The target is a DUF2087 domain-containing protein from Dermabacter.

Target sequence: MTATAHARNTDPHTSHEAAATVKVTRNRLALLTFIKTSMPRQFTDKQLVAAYTKAQGRPGVPEQAESGIRTRRKELADANLLHNIGTVRNGRRPEQLWEVAA

Starting nanobody, numbered sequentially like the target: QVQLQESGGGLVQAGGSLRLSCAASGTIDSNSVMGWYRQAPGKEREFVATILTGTLKEYADSVKGRFTISRDNAKNTVYLQMNSLKPEDTAVYYCAVYMLRRGRVPTFEEYWGQGTQVTVSS

Here is the predicted structure of the unmutated complex.
């Protein structure tokens, strides 16, 4: 044993930055899982926000504000876990259409 | 369930490099997040880096440009390459795995290793 691991305390001894990062990590993980299990193969941000907001509060679906959901989706896309596959017309403005990367 | 085994810690001079490894045993969800945290004596545990699946990486501001997280999904192993080490990097480094385990009731699971000591001398 070359290391001392005396305390595994995540709450009272966790920095503000570490706690915020854990929350974002959990929210991003939850969103990716929700997309893979509960969304149609192709979807828009409006559809994702609506579906997630309806489901949030269930186990594994923590509450996220609409802006948080959109930010997490962008992060997943920037990391190539979601692909933009075009646009759809939904009202006056076209919306980006997303799907899980293969 | 999941067990984590860290390795690669030690004593190194300022400016030096170390590479930490953490192998996970057991079943890891394809959407898992692996990461590194650290805690110096008498201080709060702080975030170092995370990687989602194998591509989405995040770093604490204090380590950006010096540390690189990577993951070998075939080996269920996460790595932390630490370059340009400073005395302020001295801490016990903990490997962590976060996953949303699917089942009858989906459950967030959080696993931690025992930690490995990194000591950076001036």

All structures and binding effects described here are computed, and none has been measured.

## Candidate 1: Y98F

The replacement Y98F, in the binder's CDR3, is predicted to boost binding greatly. Tyrosine lies against V22 on a target helix; phenylalanine keeps that contact and adds target T25. Removing the hydroxyl probably suits this largely nonpolar spot. Binder Y37 also gains a hydrogen bond to target T21, while binder E44 loses one to target S15. This candidate becomes the reference, the design on which further replacements are made and judged.

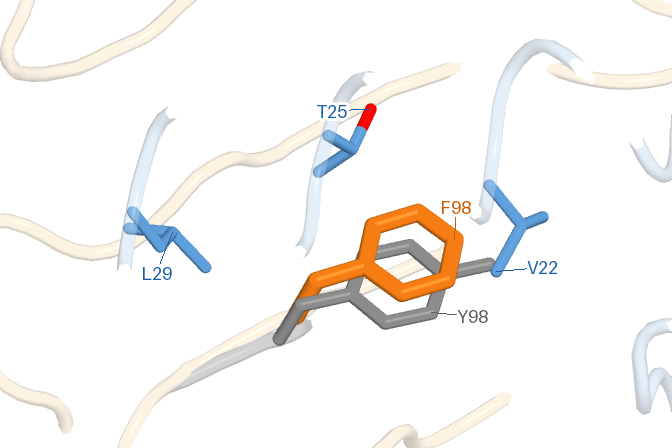
Y98F is shown with target V22, T25 and L29, with the old side chain gray, the new one orange and target residues blue. The close-ups each come from a single predicted structure, whose polar contacts are dashed; some don't hold up in repeat predictions, and the text doesn't count them.

## Candidate 2: E58N

With E58N in CDR2, computed binding is about unchanged. Glutamate forms a salt bridge with target R28 but also sits near the like charge of target E75. Asparagine only grazes R28, so the lost attraction and the relieved repulsion may cancel. The reference stays.

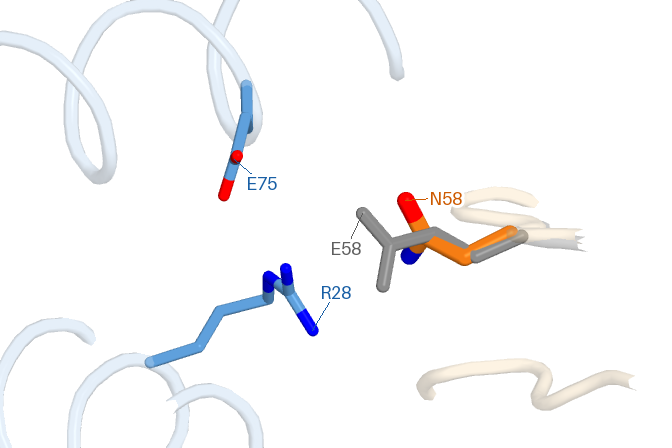
E58N is shown beside target R28 and E75.

## Candidate 3: F108I

F108I, in CDR3, scores far below the reference and is dropped. Phenylalanine spans target R26 and the loop residues G60 and P62, whereas isoleucine retains only R26. Both are hydrophobic, which suggests that the broad, flat shape of the ring matters here.

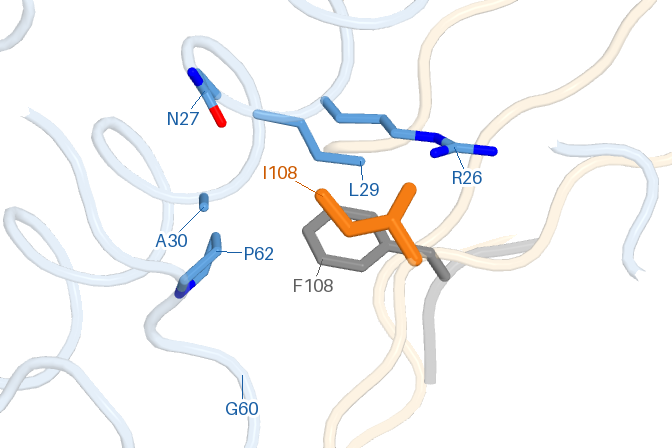
F108I is shown with target R26, G60, P62 and neighbors.

## Candidate 4: E58F/R102L

Computed binding goes up with E58F/R102L. At binder position 58, a ring resting against target R28 and E75 takes the place of the salt bridge and the repulsion. In CDR3, arginine only brushes target T33 and T37, while leucine settles against T33. Both replacements trade charge for nonpolar contact, but neither can be credited alone. The pair joins Y98F in the new reference.

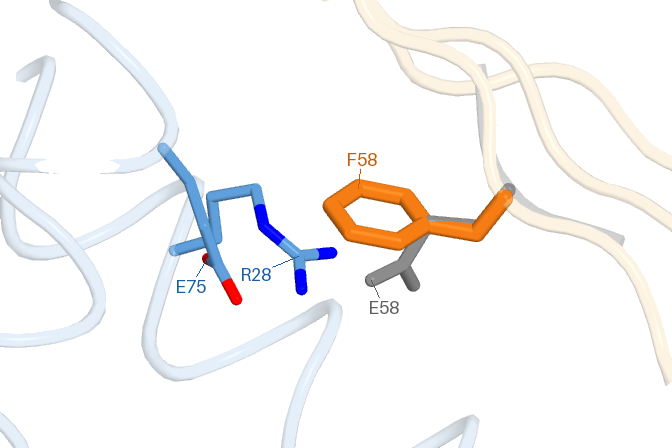
E58F is shown with target R28 and E75.

## Candidate 5: V105I/E110A

V105I/E110A, both in CDR3, scores level with the reference and is not kept. Isoleucine meets target P59 just as valine does. Alanine gives up the glutamate's salt bridge to target R26, and binder F108 shifts from target G60 and P62 toward V22. Unless the effects offset each other, neither that bridge nor those particular ring contacts appear essential.

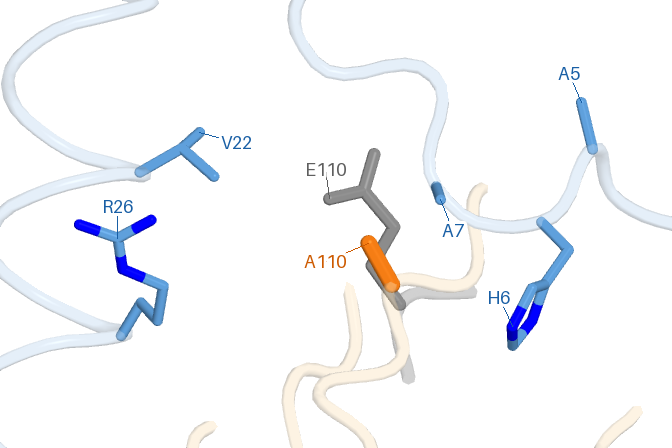
E110A is shown with target A5, H6, A7, V22 and R26.

## Candidate 6: F108L/E110I

F108L/E110I is a much poorer predicted binder, so the reference stands. Leucine holds on to target R26 but misses G60 and P62. Isoleucine loses the salt bridge to R26 and only skims target V22. Since candidate 5 tolerates losing that bridge, the missing ring is the likelier cause, although the pair does not isolate it.

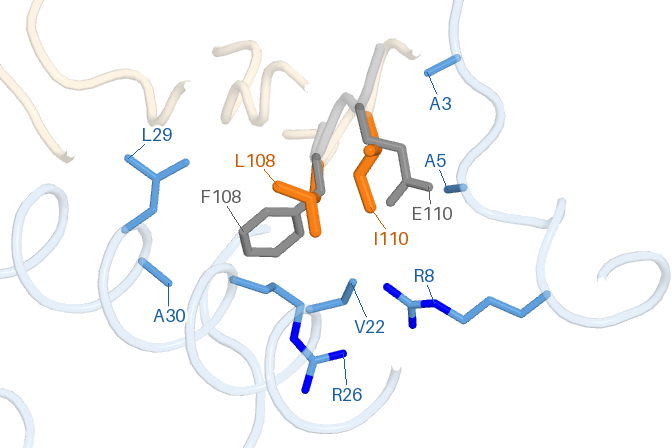
F108L/E110I is shown with target V22, R26, L29, A30 and neighbors.

## Candidate 7: F58V

F58V leaves computed binding about where it is, and F58 stays. Valine is too short to cover target R28 and E75 as the ring does, making only slight contact with R28. The ring's contacts therefore seem dispensable, which cautions against crediting them with the gain in candidate 4.

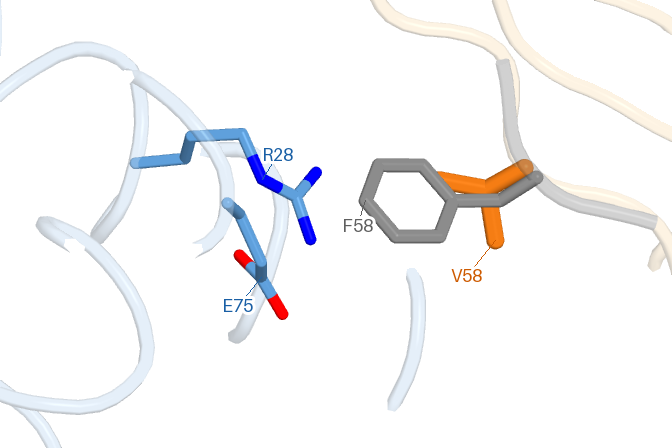
F58V is shown beside target R28 and E75.

## Candidate 8: L56I

The CDR2 replacement L56I is predicted to diminish binding sharply and is discarded. Leucine sits against target E75 and A79; isoleucine keeps A79 but exchanges E75 for L81. Binder R45, in the framework, also loses a backbone hydrogen bond to target S15. The isomers differ in where they branch, so this site probably demands a particular shape.

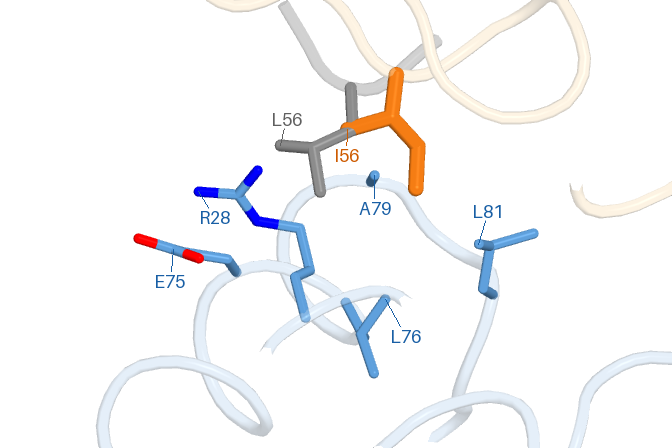
L56I is shown with target R28, E75, L76, A79 and L81.

## Candidate 9: N31F/F108Y

Computed binding goes down steeply with N31F/F108Y, and neither replacement is kept. In CDR1, phenylalanine retains the asparagine's contact with target L32 but turns a hydrogen bond to target K36 into nonpolar contact. Tyrosine at 108 touches target R26 without G60 or P62. Its hydroxyl may fit poorly, but either replacement could be responsible.

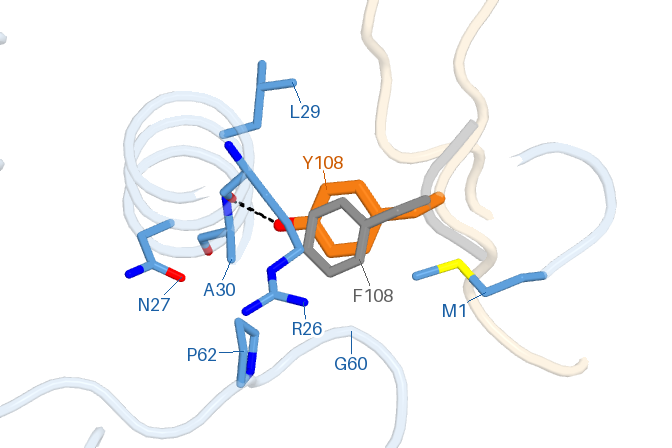
F108Y is shown with target R26, G60, P62 and neighbors.

## Candidate 10: F58Y

F58Y scores below the reference, which keeps its phenylalanine. Both rings lie against target R28 and E75, so the contacts do not explain the decline. The added hydroxyl may shed water without finding a hydrogen-bonding partner.

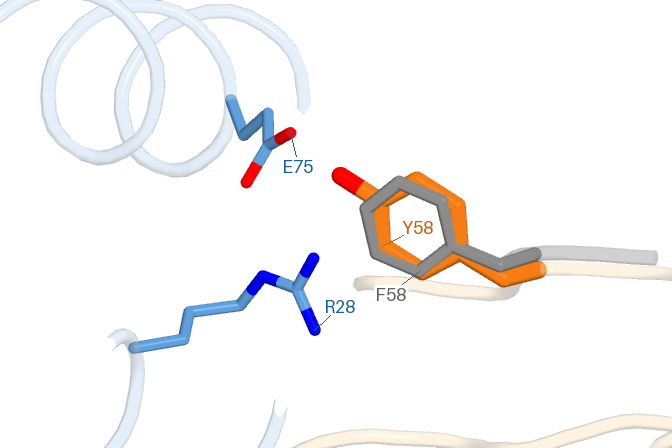
F58Y is shown with target R28 and E75.

## Candidate 11: V33I/F108P

V33I/F108P makes a far poorer predicted binder and is set aside. Isoleucine in CDR1 meets the same target residues as valine, T25 and L29. Proline loses the phenylalanine's contacts with target R26 and P62 and hardly reaches G60; it also constrains the CDR3 backbone. Position 108 is the likelier culprit, though V33I is not tested alone.

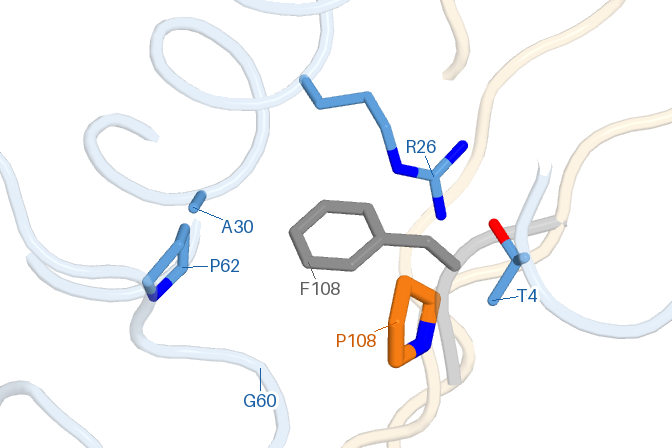
F108P is shown with target T4, R26, A30, G60 and P62.

## Candidate 12: L100Y

L100Y, in CDR3, is predicted to boost binding. Leucine touches target T33 and G60. Tyrosine keeps both, extends to target L29 and A30, and hydrogen-bonds to the G60 backbone. Elsewhere, binder L52 and T53 gain contacts with target A79, while binder N31 loses its hydrogen bond to target K36. A side chain with a polar group may suit this spot between helix and loop, though the wider rearrangement could also contribute. Y100 is carried into the new reference.

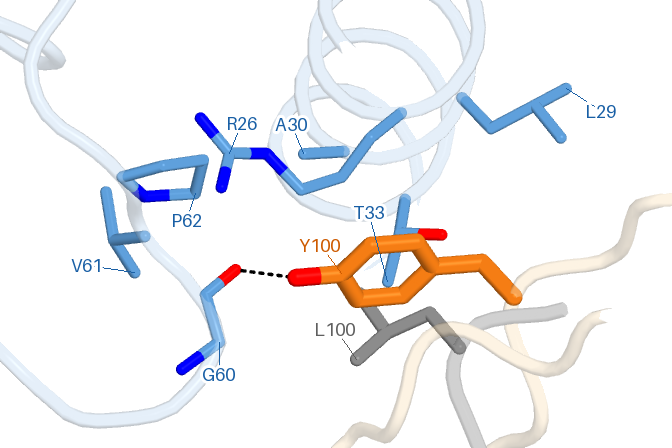
L100Y is shown with target L29, A30, T33, G60 and neighbors.

## Candidate 13: L52R/Y100L

With L52R/Y100L, computed binding goes down a long way, and the reference is retained. The nanobody docks differently. Arginine in CDR2 leaves the leucine's partners, target A79 and L81, for target K36, while L100 abandons the tyrosine's site for target P40 and Q47. Earlier references hold the original pose with L100, so the likelier trigger is a long, charged side chain on the nonpolar A79 and L81 patch.

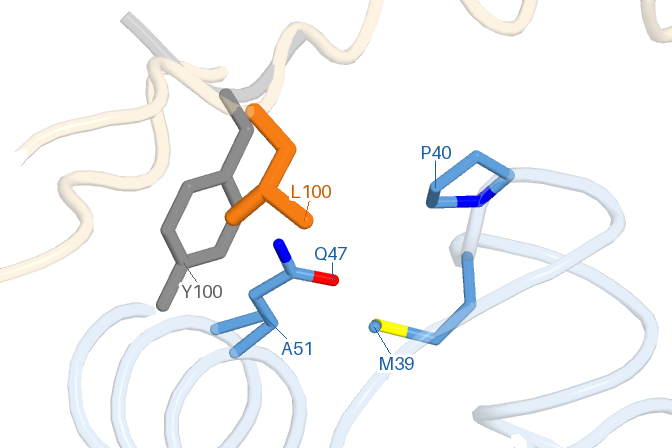
Y100L is shown with target M39, P40, Q47 and A51, with the old binder laid onto the new pose.

## Candidate 14: L102R/F108L

L102R/F108L scores far below the reference and goes no further. Leucine at 102 lightly touches target T33 and T37, while arginine finds no stable partner. At 108, the ring now lies along target V22, T25 and R26; leucine meets R26, L29 and P62 instead. Binder R45 also comes near the like charge of target R8. The result fits a preference for F108, although restoring R102 may share the blame.

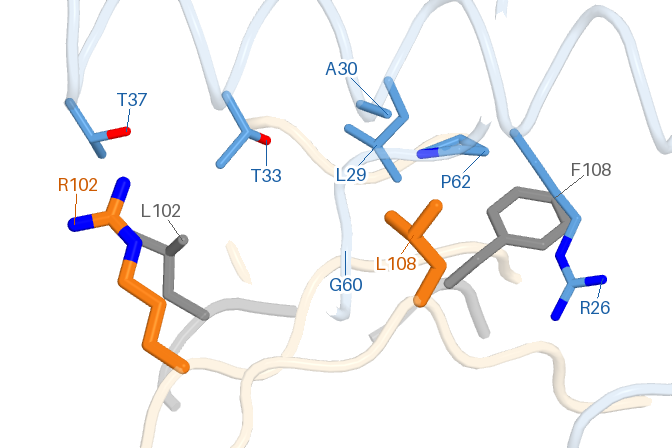
L102R/F108L is shown with target R26, L29, T33, T37, P62 and neighbors.

## Candidate 15: L56A

Computed binding goes down heavily with L56A, so L56 remains. In this reference, leucine nestles among target R28, E75 and A79, whereas alanine touches only target L81. The pose shifts, and binder Y37 switches its hydrogen bond from target T21 to T25. Together with L56I, this suggests that leucine's length and shape help seat the nanobody.

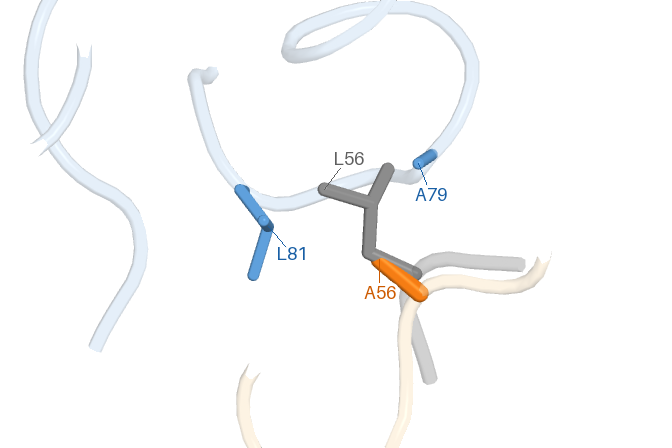
L56A is shown with target A79 and L81, with the old binder laid onto the new pose.

## Candidate 16: Y100T

Y100T scores about the same as the reference, which keeps Y100. Threonine makes only glancing contact with target L29, A30 and T33 and lacks the hydrogen bond to target G60. The tyrosine's extra contacts therefore do not by themselves explain its advantage over leucine. Both tyrosine and threonine carry a hydroxyl, but whether that matters is unresolved.

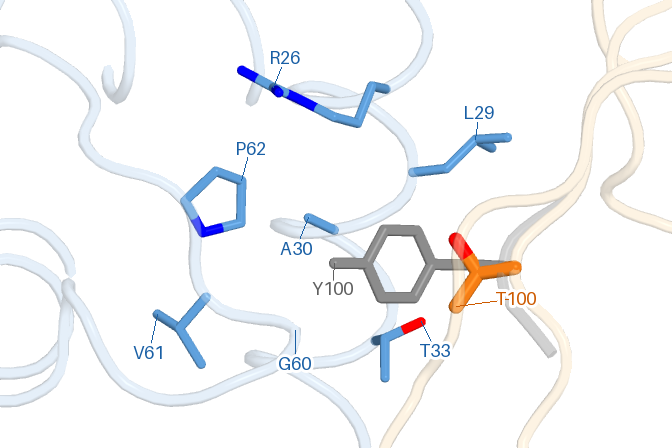
Y100T is shown with target L29, A30, T33, G60 and neighbors.

## Candidate 17: E110W

E110W is predicted to diminish binding greatly and is not adopted. Glutamate here only brushes target V22. Tryptophan presses against target N9 and V22, and its backbone hydrogen-bonds to that of target H6. Meanwhile, binder L52, T53 and T55 lose contacts with target D78 and A79. The bulky ring may gain its local contacts at the expense of the CDR2 side of the interface.

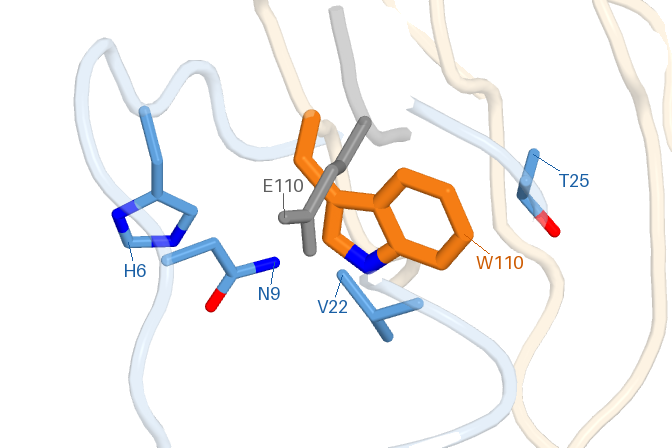
E110W is shown with target H6, N9, V22 and T25.

## What the predictions favor

The best design is candidate 12, carrying E58F/Y98F/L100Y/R102L. It is a far better predicted binder than the starting nanobody, and its interface is modelled with confidence.

Final sequence: QVQLQESGGGLVQAGGSLRLSCAASGTIDSNSVMGWYRQAPGKEREFVATILTGTLKFYADSVKGRFTISRDNAKNTVYLQMNSLKPEDTAVYYCAVFMYRLGRVPTFEEYWGQGTQVTVSS

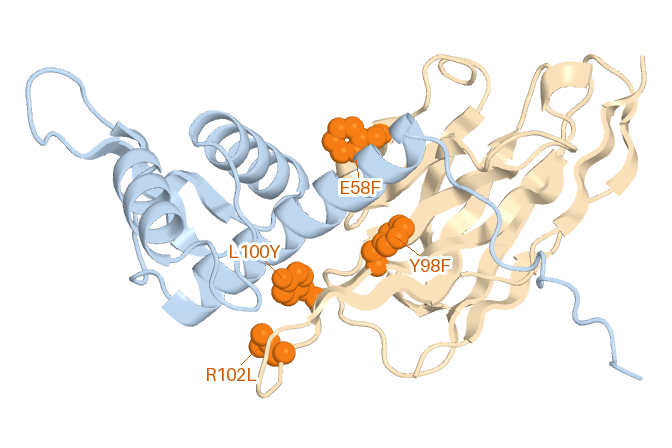
The final complex is shown with the target pale blue, the binder pale orange and the side chains that differ from the start as orange spheres.

The predictions favor phenylalanine at binder positions 98 and 108, against the target helix bearing V22, T25 and R26. Removing the hydroxyl at 98 gives the largest predicted gain, and every candidate that replaces F108 scores far lower, although only F108I is tested alone. In CDR2, they favor leucine at 56, among target R28, E75 and A79, and probably a nonpolar residue at 52, beside target A79 and L81. Binder framework residues Y37, E44, R45 and F47 also contact the target between H13 and V22, but their preferences are untested.

Other binder positions allow more choice. Position 100 accepts tyrosine or threonine, and position 58 accepts phenylalanine or valine. Leucine at 102 is supported only in combination with other replacements. The predictions argue against isoleucine or alanine at 56, tyrosine at 58, tryptophan at 110 and probably arginine at 52. On this target, side-chain shape at a few positions appears to matter more than salt bridges or added contacts.